# Changes to a minibinder against a bacterial acyl-CoA thioesterase

The target was a bacterial acyl-CoA thioesterase.

Target sequence: MTELMLPNDANTLGNVLGGKVLHLVDIAAALAAHRHCRRQVVTASMDRVDFHHPVKIGQVMTLRASVNFVSRTSMEVGVKVLAENLMTGETRHTASAYATFVALDDLGHPTPVPPLEPVTDDDRRRMEEGQARRELRMAEIRRKKDRQSGSGRTESAR

Starting binder sequence: MSKEEIKELKELAESLLKEIEKLVDKSSMNKQFKKAIKNWAEYHFIYINLYLEALSKVKDEEWQEKILEKILISLDQMKDEIKKLEKKNKQ

Computed backbone of the complex, before any changes:
Amino acid sequence: MTELMLPNDANTLGNVLGGKVLHLVDIAAALAAHRHCRRQVVTASMDRVDFHHPVKIGQVMTLRASVNFVSRTSMEVGVKVLAENLMTGETRHTASAYATFVALDDLGHPTPVPPLEPVTDDDRRRMEEGQARRELRMAEIRRKKDRQSGSGRTESAR
Amino acid sequence: MSKEEIKELKELAESLLKEIEKLVDKSSMNKQFKKAIKNWAEYHFIYINLYLEALSKVKDEEWQEKILEKILISLDQMKDEIKKLEKKNKQ
């Protein structure tokens, strides 16, 4: 999906507020996730947003979203944020973001996501990177559960 | 969430979209910026309708709260844009 945005934050010192960019990322990602699974989706989490360059007032933004990796009932959507300076025509990759969505059935329960078939080397790279991000999230969840349970575990944790 | 509340949010979203389009058309902005703001508003509207449909089906209260929060953020951003456009057009 592609979306144009005119920054509407005249009070920002030349930069679009990060919260508005994050919401646009969520919009783009949700539509991509819905298109992939043809079911209702909800955002489970928003992972790291990597800002490479600021987005300035007066620039037009394009967001490009694609499903990178699927799990049983969830999928990761990657979003590239591009900014164009209308005066010069210069386009820059200003941010990358990753969001995890859960697919829901008609009763609102998690449901299987259709498989994703990588075709290009870029598809395989994005899939591998997405899976690595998921494994880091799962490891953190397990670490928090172990700490909360007060288990006598002495194995690795960090 | 009741069917009546969902209907009210859908009607609000449609009203905000129409008002943004009206204010953009009256503005002195160049054509490319007008197109960008209309596109932005349309995506908010599509997103709101997508999540209103999900809200009508999902029964888990935690999921309902998360979905509603996303809808309200979009509605608030559309309202903020209307205020900015009104201020700009007044000058």

All structures and outcomes described here were computed with a structural model, so they are plausible but have not been checked by experiment.

## Design 1: Q32→Y

Binder Q32, in helix 2, rested against target L86. Q32→Y was worth a look, though it did not move predicted binding. The tyrosine lay against the same leucine, so the larger side chain apparently found nothing new to hold. The starting design remained the incumbent.

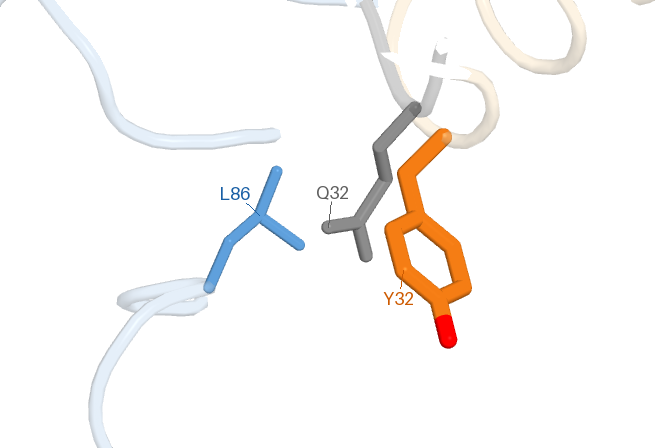
Q32→Y beside target L86, with the old side chain in gray, the new one in orange and target residues in blue. Throughout, dashed lines are the polar contacts of just the one model drawn; a bond that most other predictions lack is treated as absent in the text.

## Design 2: F33→L + I73→T

Binder F33, in helix 2, packed against target V60 and L86, while I73, in helix 3, touched target H23. When assessed in the model, the pair performed like the incumbent. L33 moved to target P7, and T73 stayed with H23. Elsewhere, binder Y51 gained a hydrogen bond to the target's T43 backbone, and binder W63 reached target A44. Gains and losses may have balanced, and neither change was kept.

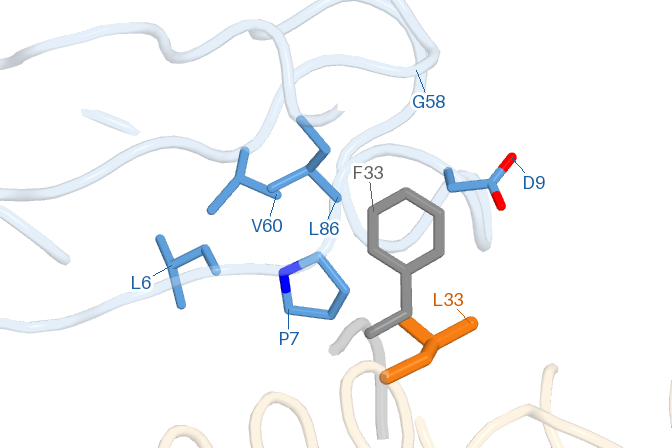
F33→L among target L6, P7, D9, V60 and L86.

## Design 3: E81→K

Binder E81, in helix 3, had no lasting contact with the target. E81→K probably left the binder holding the target more tightly, according to the model. The lysine formed a salt bridge with D9 in a target loop. Binder D80 also paired with target K20, and binder W40 reached target L6. Replacing an acid with a base within reach of an aspartate is the likely source of the gain. This design became the incumbent.

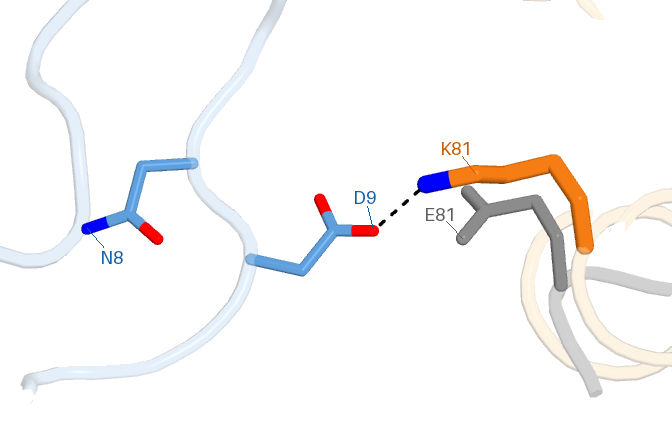
E81→K next to target N8 and D9.

## Design 4: E53→N

Binder E53, in helix 2, lay against the target loop residue Q40. E53→N gave a predicted loss of affinity. The shorter asparagine only grazed Q40, and binder H44 lost its contact with target L24. Reduced reach may have mattered in this setting, but such small shifts are a thin explanation. The change was dropped.

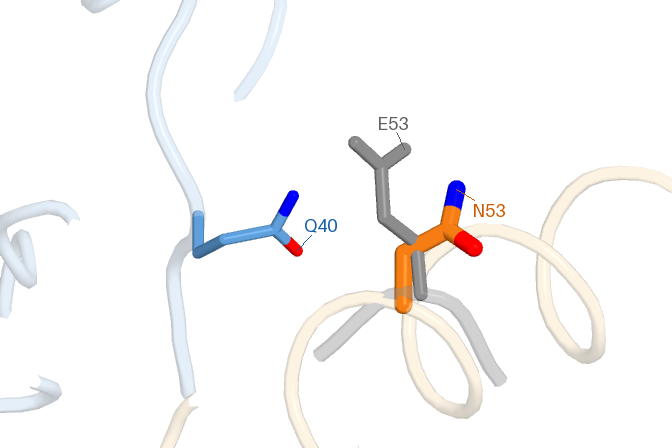
E53→N beside target Q40.

## Design 5: Y47→V

Binder Y47, in helix 2, lay across H23, I27 and A30 of a target helix and hydrogen-bonded to its D26. The Y47→V variant's predicted affinity decreased. Valine touched target I27 and L31 but reached neither H23 nor A30. Binder Y51 took over the hydrogen bond to D26, and binder K70 packed against that aspartate, yet this did not compensate. A small branched side chain probably could not cover the surface that the ring had, so the incumbent stood.

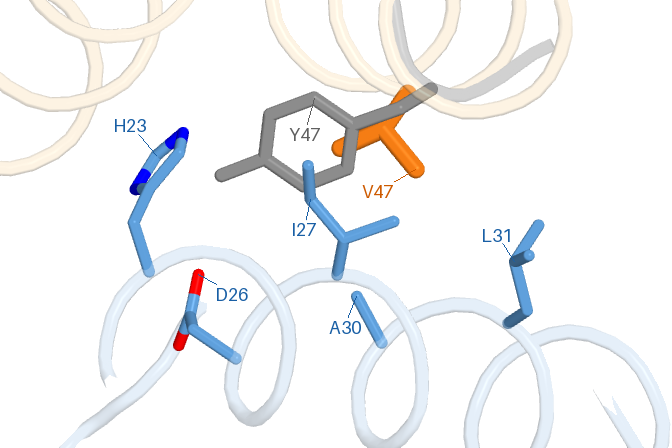
Y47→V against target H23, D26, I27, A30 and L31.

## Design 6: Y47→F

This change removed only the hydroxyl of binder Y47, the group bonded to target D26. Against the incumbent, the Y47→F variant tied on predicted affinity. Phenylalanine gave up the hydrogen bond but preserved the packing on target H23, I27 and A30. Taken with the valine result, this suggested that the ring did most of the work. The tyrosine was retained.

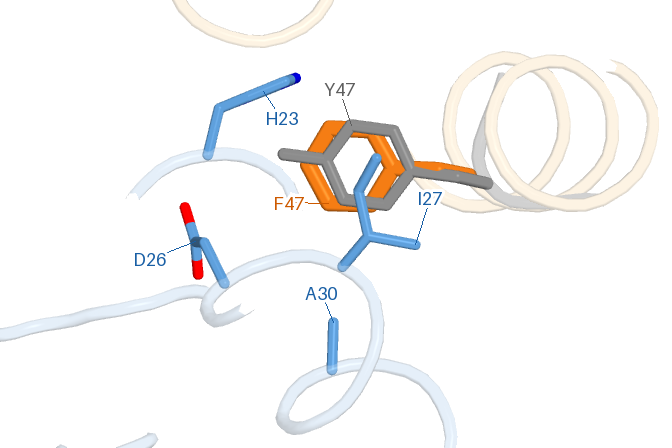
Y47→F against target H23, D26, I27 and A30.

## Design 7: Y47→M + W63→F

Binder Y47 covered the target helix from H23 to A30, and W63, in helix 3, packed against V42 on a target strand. Y47→M + W63→F was worth a look, though it severely impaired predicted binding. The model could no longer place the binder with confidence, leaving no contacts to interpret. Losing the ring at 47 would fit the earlier results, but shrinking W63 may also have contributed. Both changes were discarded.

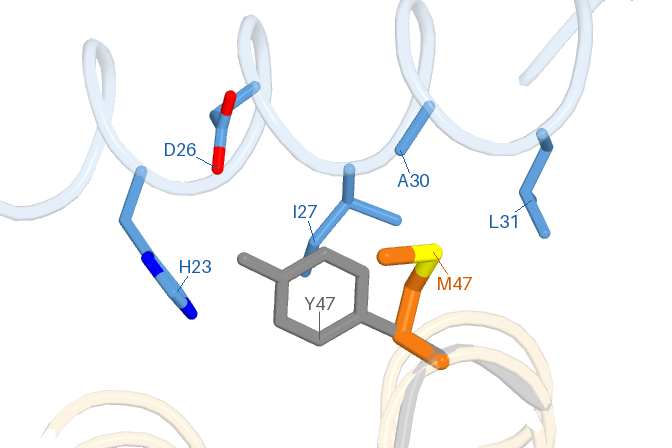
Y47→M laid onto the earlier design's pose, with target H23, D26, I27, A30 and L31.

## Design 8: K70→D

Binder K70, in helix 3, formed a salt bridge with target D26. On assessment, K70→D was predicted to underperform the incumbent by a wide margin. The new aspartate sat close to D26, so attraction had presumably turned into repulsion. Target D26 could evidently do without the tyrosine hydroxyl, but an acid in place of its lysine partner was another matter. K70 stayed.

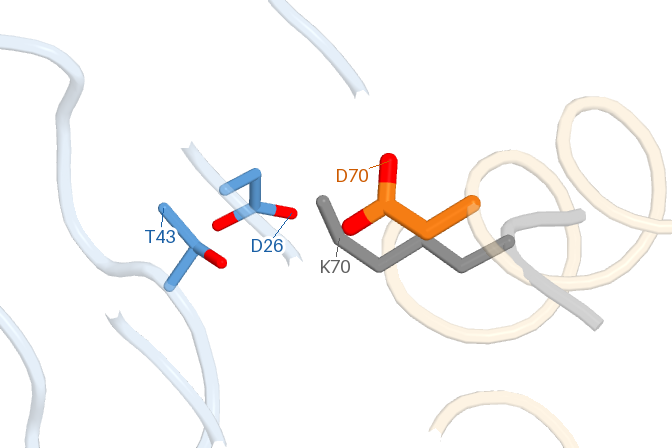
K70→D near target D26 and T43.

## Design 9: Q32→M

In the incumbent, binder Q32 only brushed target M5 and L86. Q32→M probably left the modelled binding just as tight. Methionine packed against both residues, while the salt bridge between binder D80 and target K20 disappeared. As with tyrosine, a more hydrophobic side chain here brought no net benefit, which suggested a tolerant position. The change was not adopted.

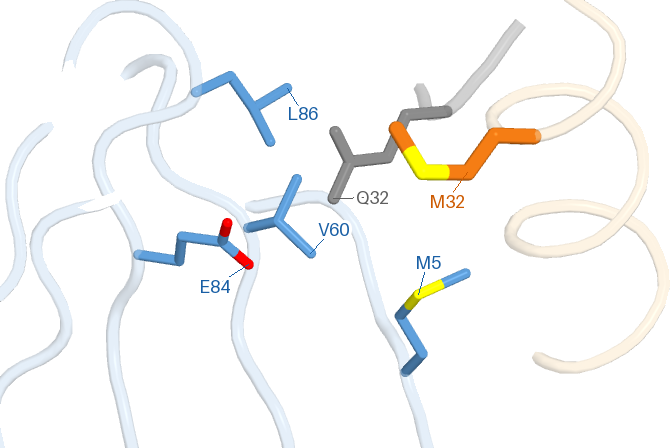
Q32→M among target M5, V60, E84 and L86.

## Design 10: A54→P + K57→L

Binder A54, in helix 2, touched target Q40 and hydrogen-bonded to it through the backbone. Binder K57, a turn further on, lay against target D106 and formed a salt bridge with it. The pair gave a large predicted loss of affinity.

P54 and L57 still touched the same partners, but both polar interactions were gone. Binder F33 also lost target V60, although binder Y47 and Y51 gained packing on target D26 and V42, respectively. Proline tends to distort a helix and leucine cannot pair with an acid, so either could have been responsible. Neither was kept.

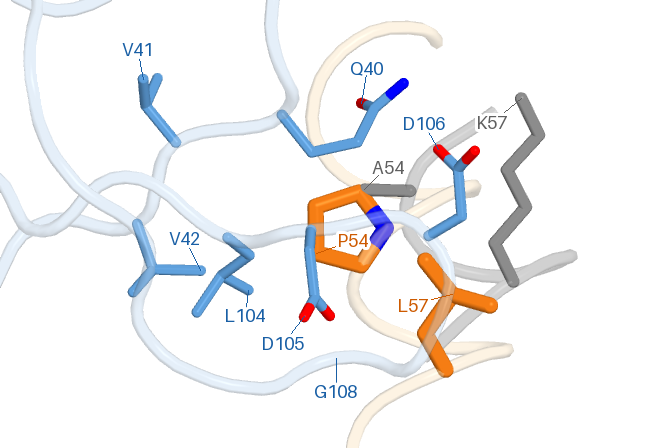
A54→P + K57→L with target Q40, V41, V42, L104, D105, D106 and G108.

## Design 11: Y51→W + K81→L

Binder Y51, in helix 2, made only glancing contact with target A30, V41, V42, T43 and F101, while K81 held the salt bridge to target D9. The Y51→W + K81→L variant's computed affinity fell.

Tryptophan packed against target V41 and V42, and L81 turned to target L13. Binder L50 gained target A30, but binder I37, H44 and K57 lost packing on target P7, L24 and D106, respectively. Giving up the D9 salt bridge was a plausible cost, given design 3, though the bulkier ring could also have shifted the fit. The incumbent was unchanged.

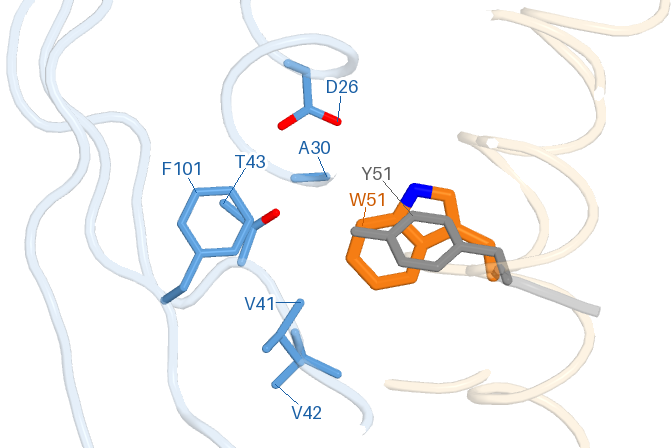
Y51→W among target D26, A30, V41, V42, T43 and F101.

## Design 12: F33→E + W40→I

Both binder residues were aromatics in helix 2, with F33 touching target P7 and V60, and W40 touching target L6, P7 and L24. Against the incumbent, the F33→E + W40→I variant won on predicted affinity.

E33 packed against target P7 and N8 and hydrogen-bonded to both the backbone and side chain of N8, despite lying near the like-charged D9. I40 settled against target L4. Binder Y47 added packing on target D26, and binder Y51 on target A30 and V42. The binder's H44, A54 and D80 lost their packing or pairing with target L24, Q40 and K20, respectively.

Glutamate can accept hydrogen bonds from this loop as phenylalanine and leucine cannot, and the smaller residue at 40 may have let the helix seat differently. Their contributions could not be separated, and both were carried into the new incumbent.

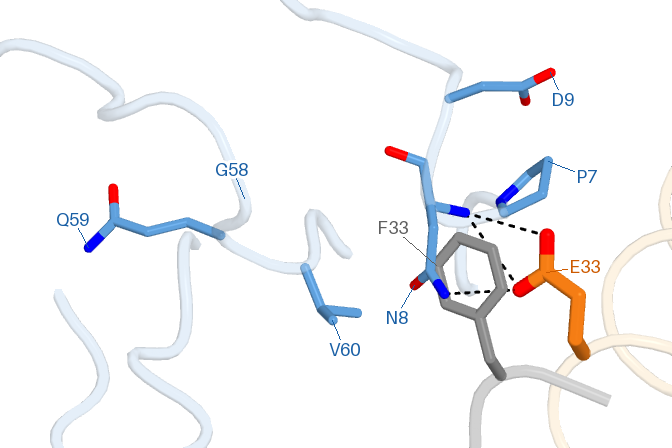
F33→E beside target P7, N8, D9 and V60.

## Design 13: E53→N + K90→A

Binder E53 still lay against target Q40, whereas K90, near the end of helix 3, had no persistent partner on the target. The pair was worth a look, but it left predicted binding where it was. N53 again made only faint contact with Q40, and A90 stayed out of the interface. This result alone could not show whether the alanine had offset a cost or the asparagine had become harmless. The pair was not kept.

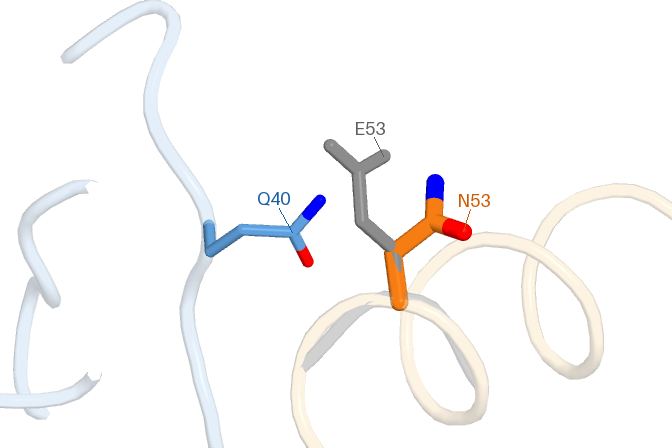
E53→N, from the paired change, beside target Q40.

## Design 14: E53→N

Here binder E53, the neighbour of target Q40, was changed alone in the incumbent that carried E33 and I40. Assessed this way, the binder was predicted to perform like the incumbent. N53 scarcely reached Q40, binder I46 gained target L31, and binder Y51 lost target V42.

No compensation from K90→A was therefore needed. The cost seen in design 4 seemed to depend on the rest of the interface, although the contacts did not show why. E53 was retained.

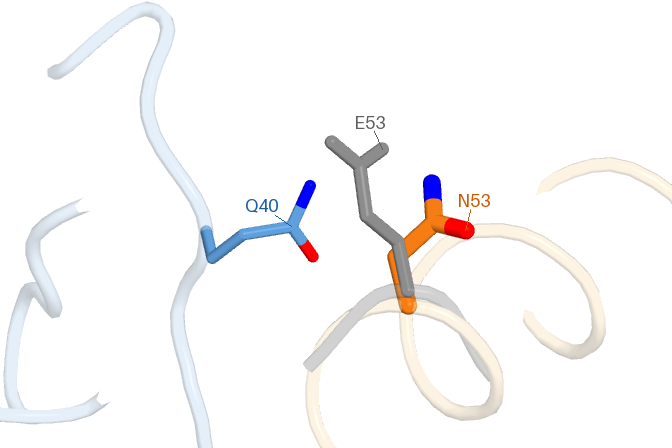
E53→N as a single change beside target Q40.

## Design 15: N39→D + K57→I

Binder N39, in helix 2, had no regular contact with the target, while K57 packed against and paired with target D106. N39→D + K57→I probably left the binder holding the target far less tightly, by the model's estimate. No reliable pose emerged. As in design 10, a hydrophobic replacement for K57 accompanied a large loss, which pointed to the salt bridge. K57 was never changed alone, however, and the added acid at 39 could have mattered. Both changes were rejected.

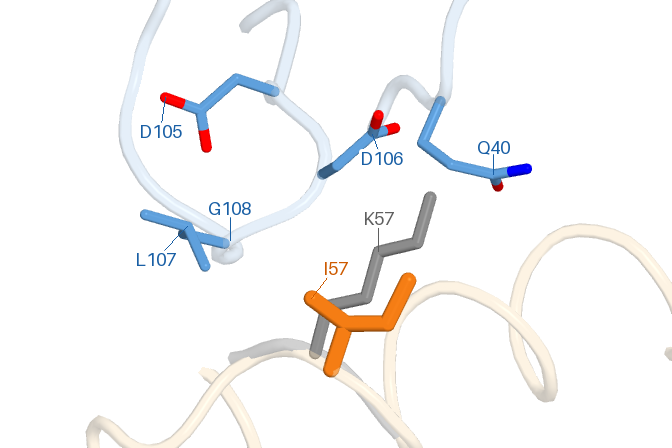
K57→I laid onto the earlier design's pose, with target Q40, D105, D106, L107 and G108.

## Design 16: V58→N + D80→Q

Binder V58, in the loop after helix 2, lightly touched target L104 and G108. Binder D80, in helix 3, no longer had a steady target partner. The variant showed a large predicted loss of affinity, and its placement on the target was uncertain. The sparse original contacts did not explain this, though an effect on the binder's own fold was possible. Neither change was carried forward.

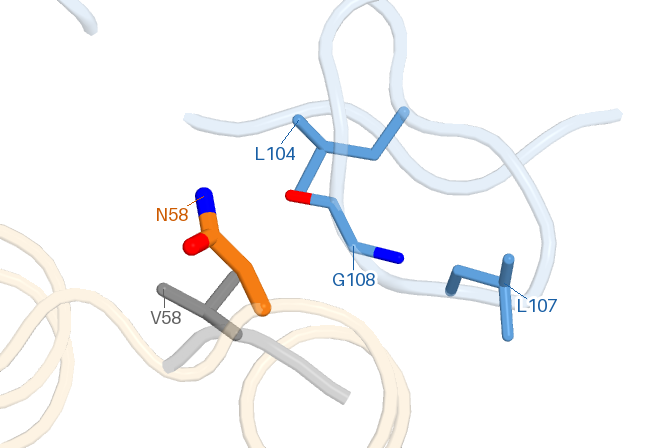
V58→N laid onto the earlier design's pose, with target L104, L107 and G108.

## The final design

The best binder overall was design 12, carrying E81→K + F33→E + W40→I. It was predicted to bind far better than the starting design, with a confidently modelled interface.

Final binder sequence: MSKEEIKELKELAESLLKEIEKLVDKSSMNKQEKKAIKNIAEYHFIYINLYLEALSKVKDEEWQEKILEKILISLDQMKDKIKKLEKKNKQ

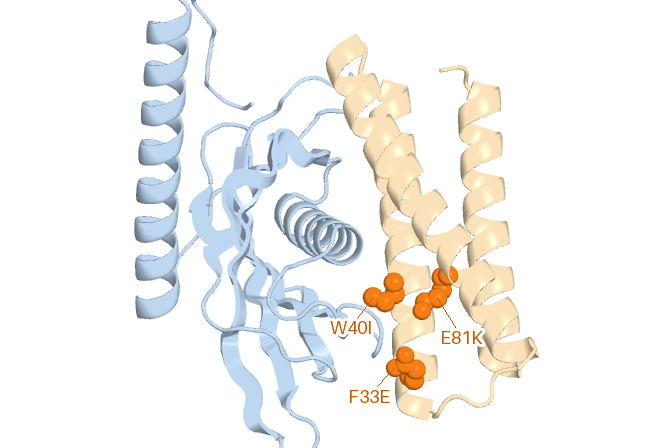
The final complex, with the target in pale blue, the binder in pale orange and the side chains that differ from the start as orange spheres.

## What this target wants from a binder

The predictions favored an aromatic ring at binder position 47, either tyrosine or phenylalanine, lying across target H23, I27 and A30. Around it, binder Y43, H44, L50, I73, S74 and Q77 covered more of that target helix, while binder Y51 and I67 met the strand at V42 and T43. Most of these supporting residues were never varied.

The model also favored lysines facing the target's aspartates, with binder K70 opposite D26, K81 opposite D9 and, on less direct evidence, K57 opposite D106. Near the target's N-terminus, it preferred the combination of a hydrogen-bonding glutamate at binder 33, against N8, and an isoleucine at 40, against L4, over the original aromatics. Binder position 32 was tolerant, and 53 accepted asparagine in the final background.

The clearest things to avoid, by these predictions, were an acid at binder 70 and a small side chain at 47. Hydrophobic replacements at 57 or 81, proline at 54, and the changes at 39, 51, 58, 63 and 80 also warranted caution, though each was tested only as part of a losing pair.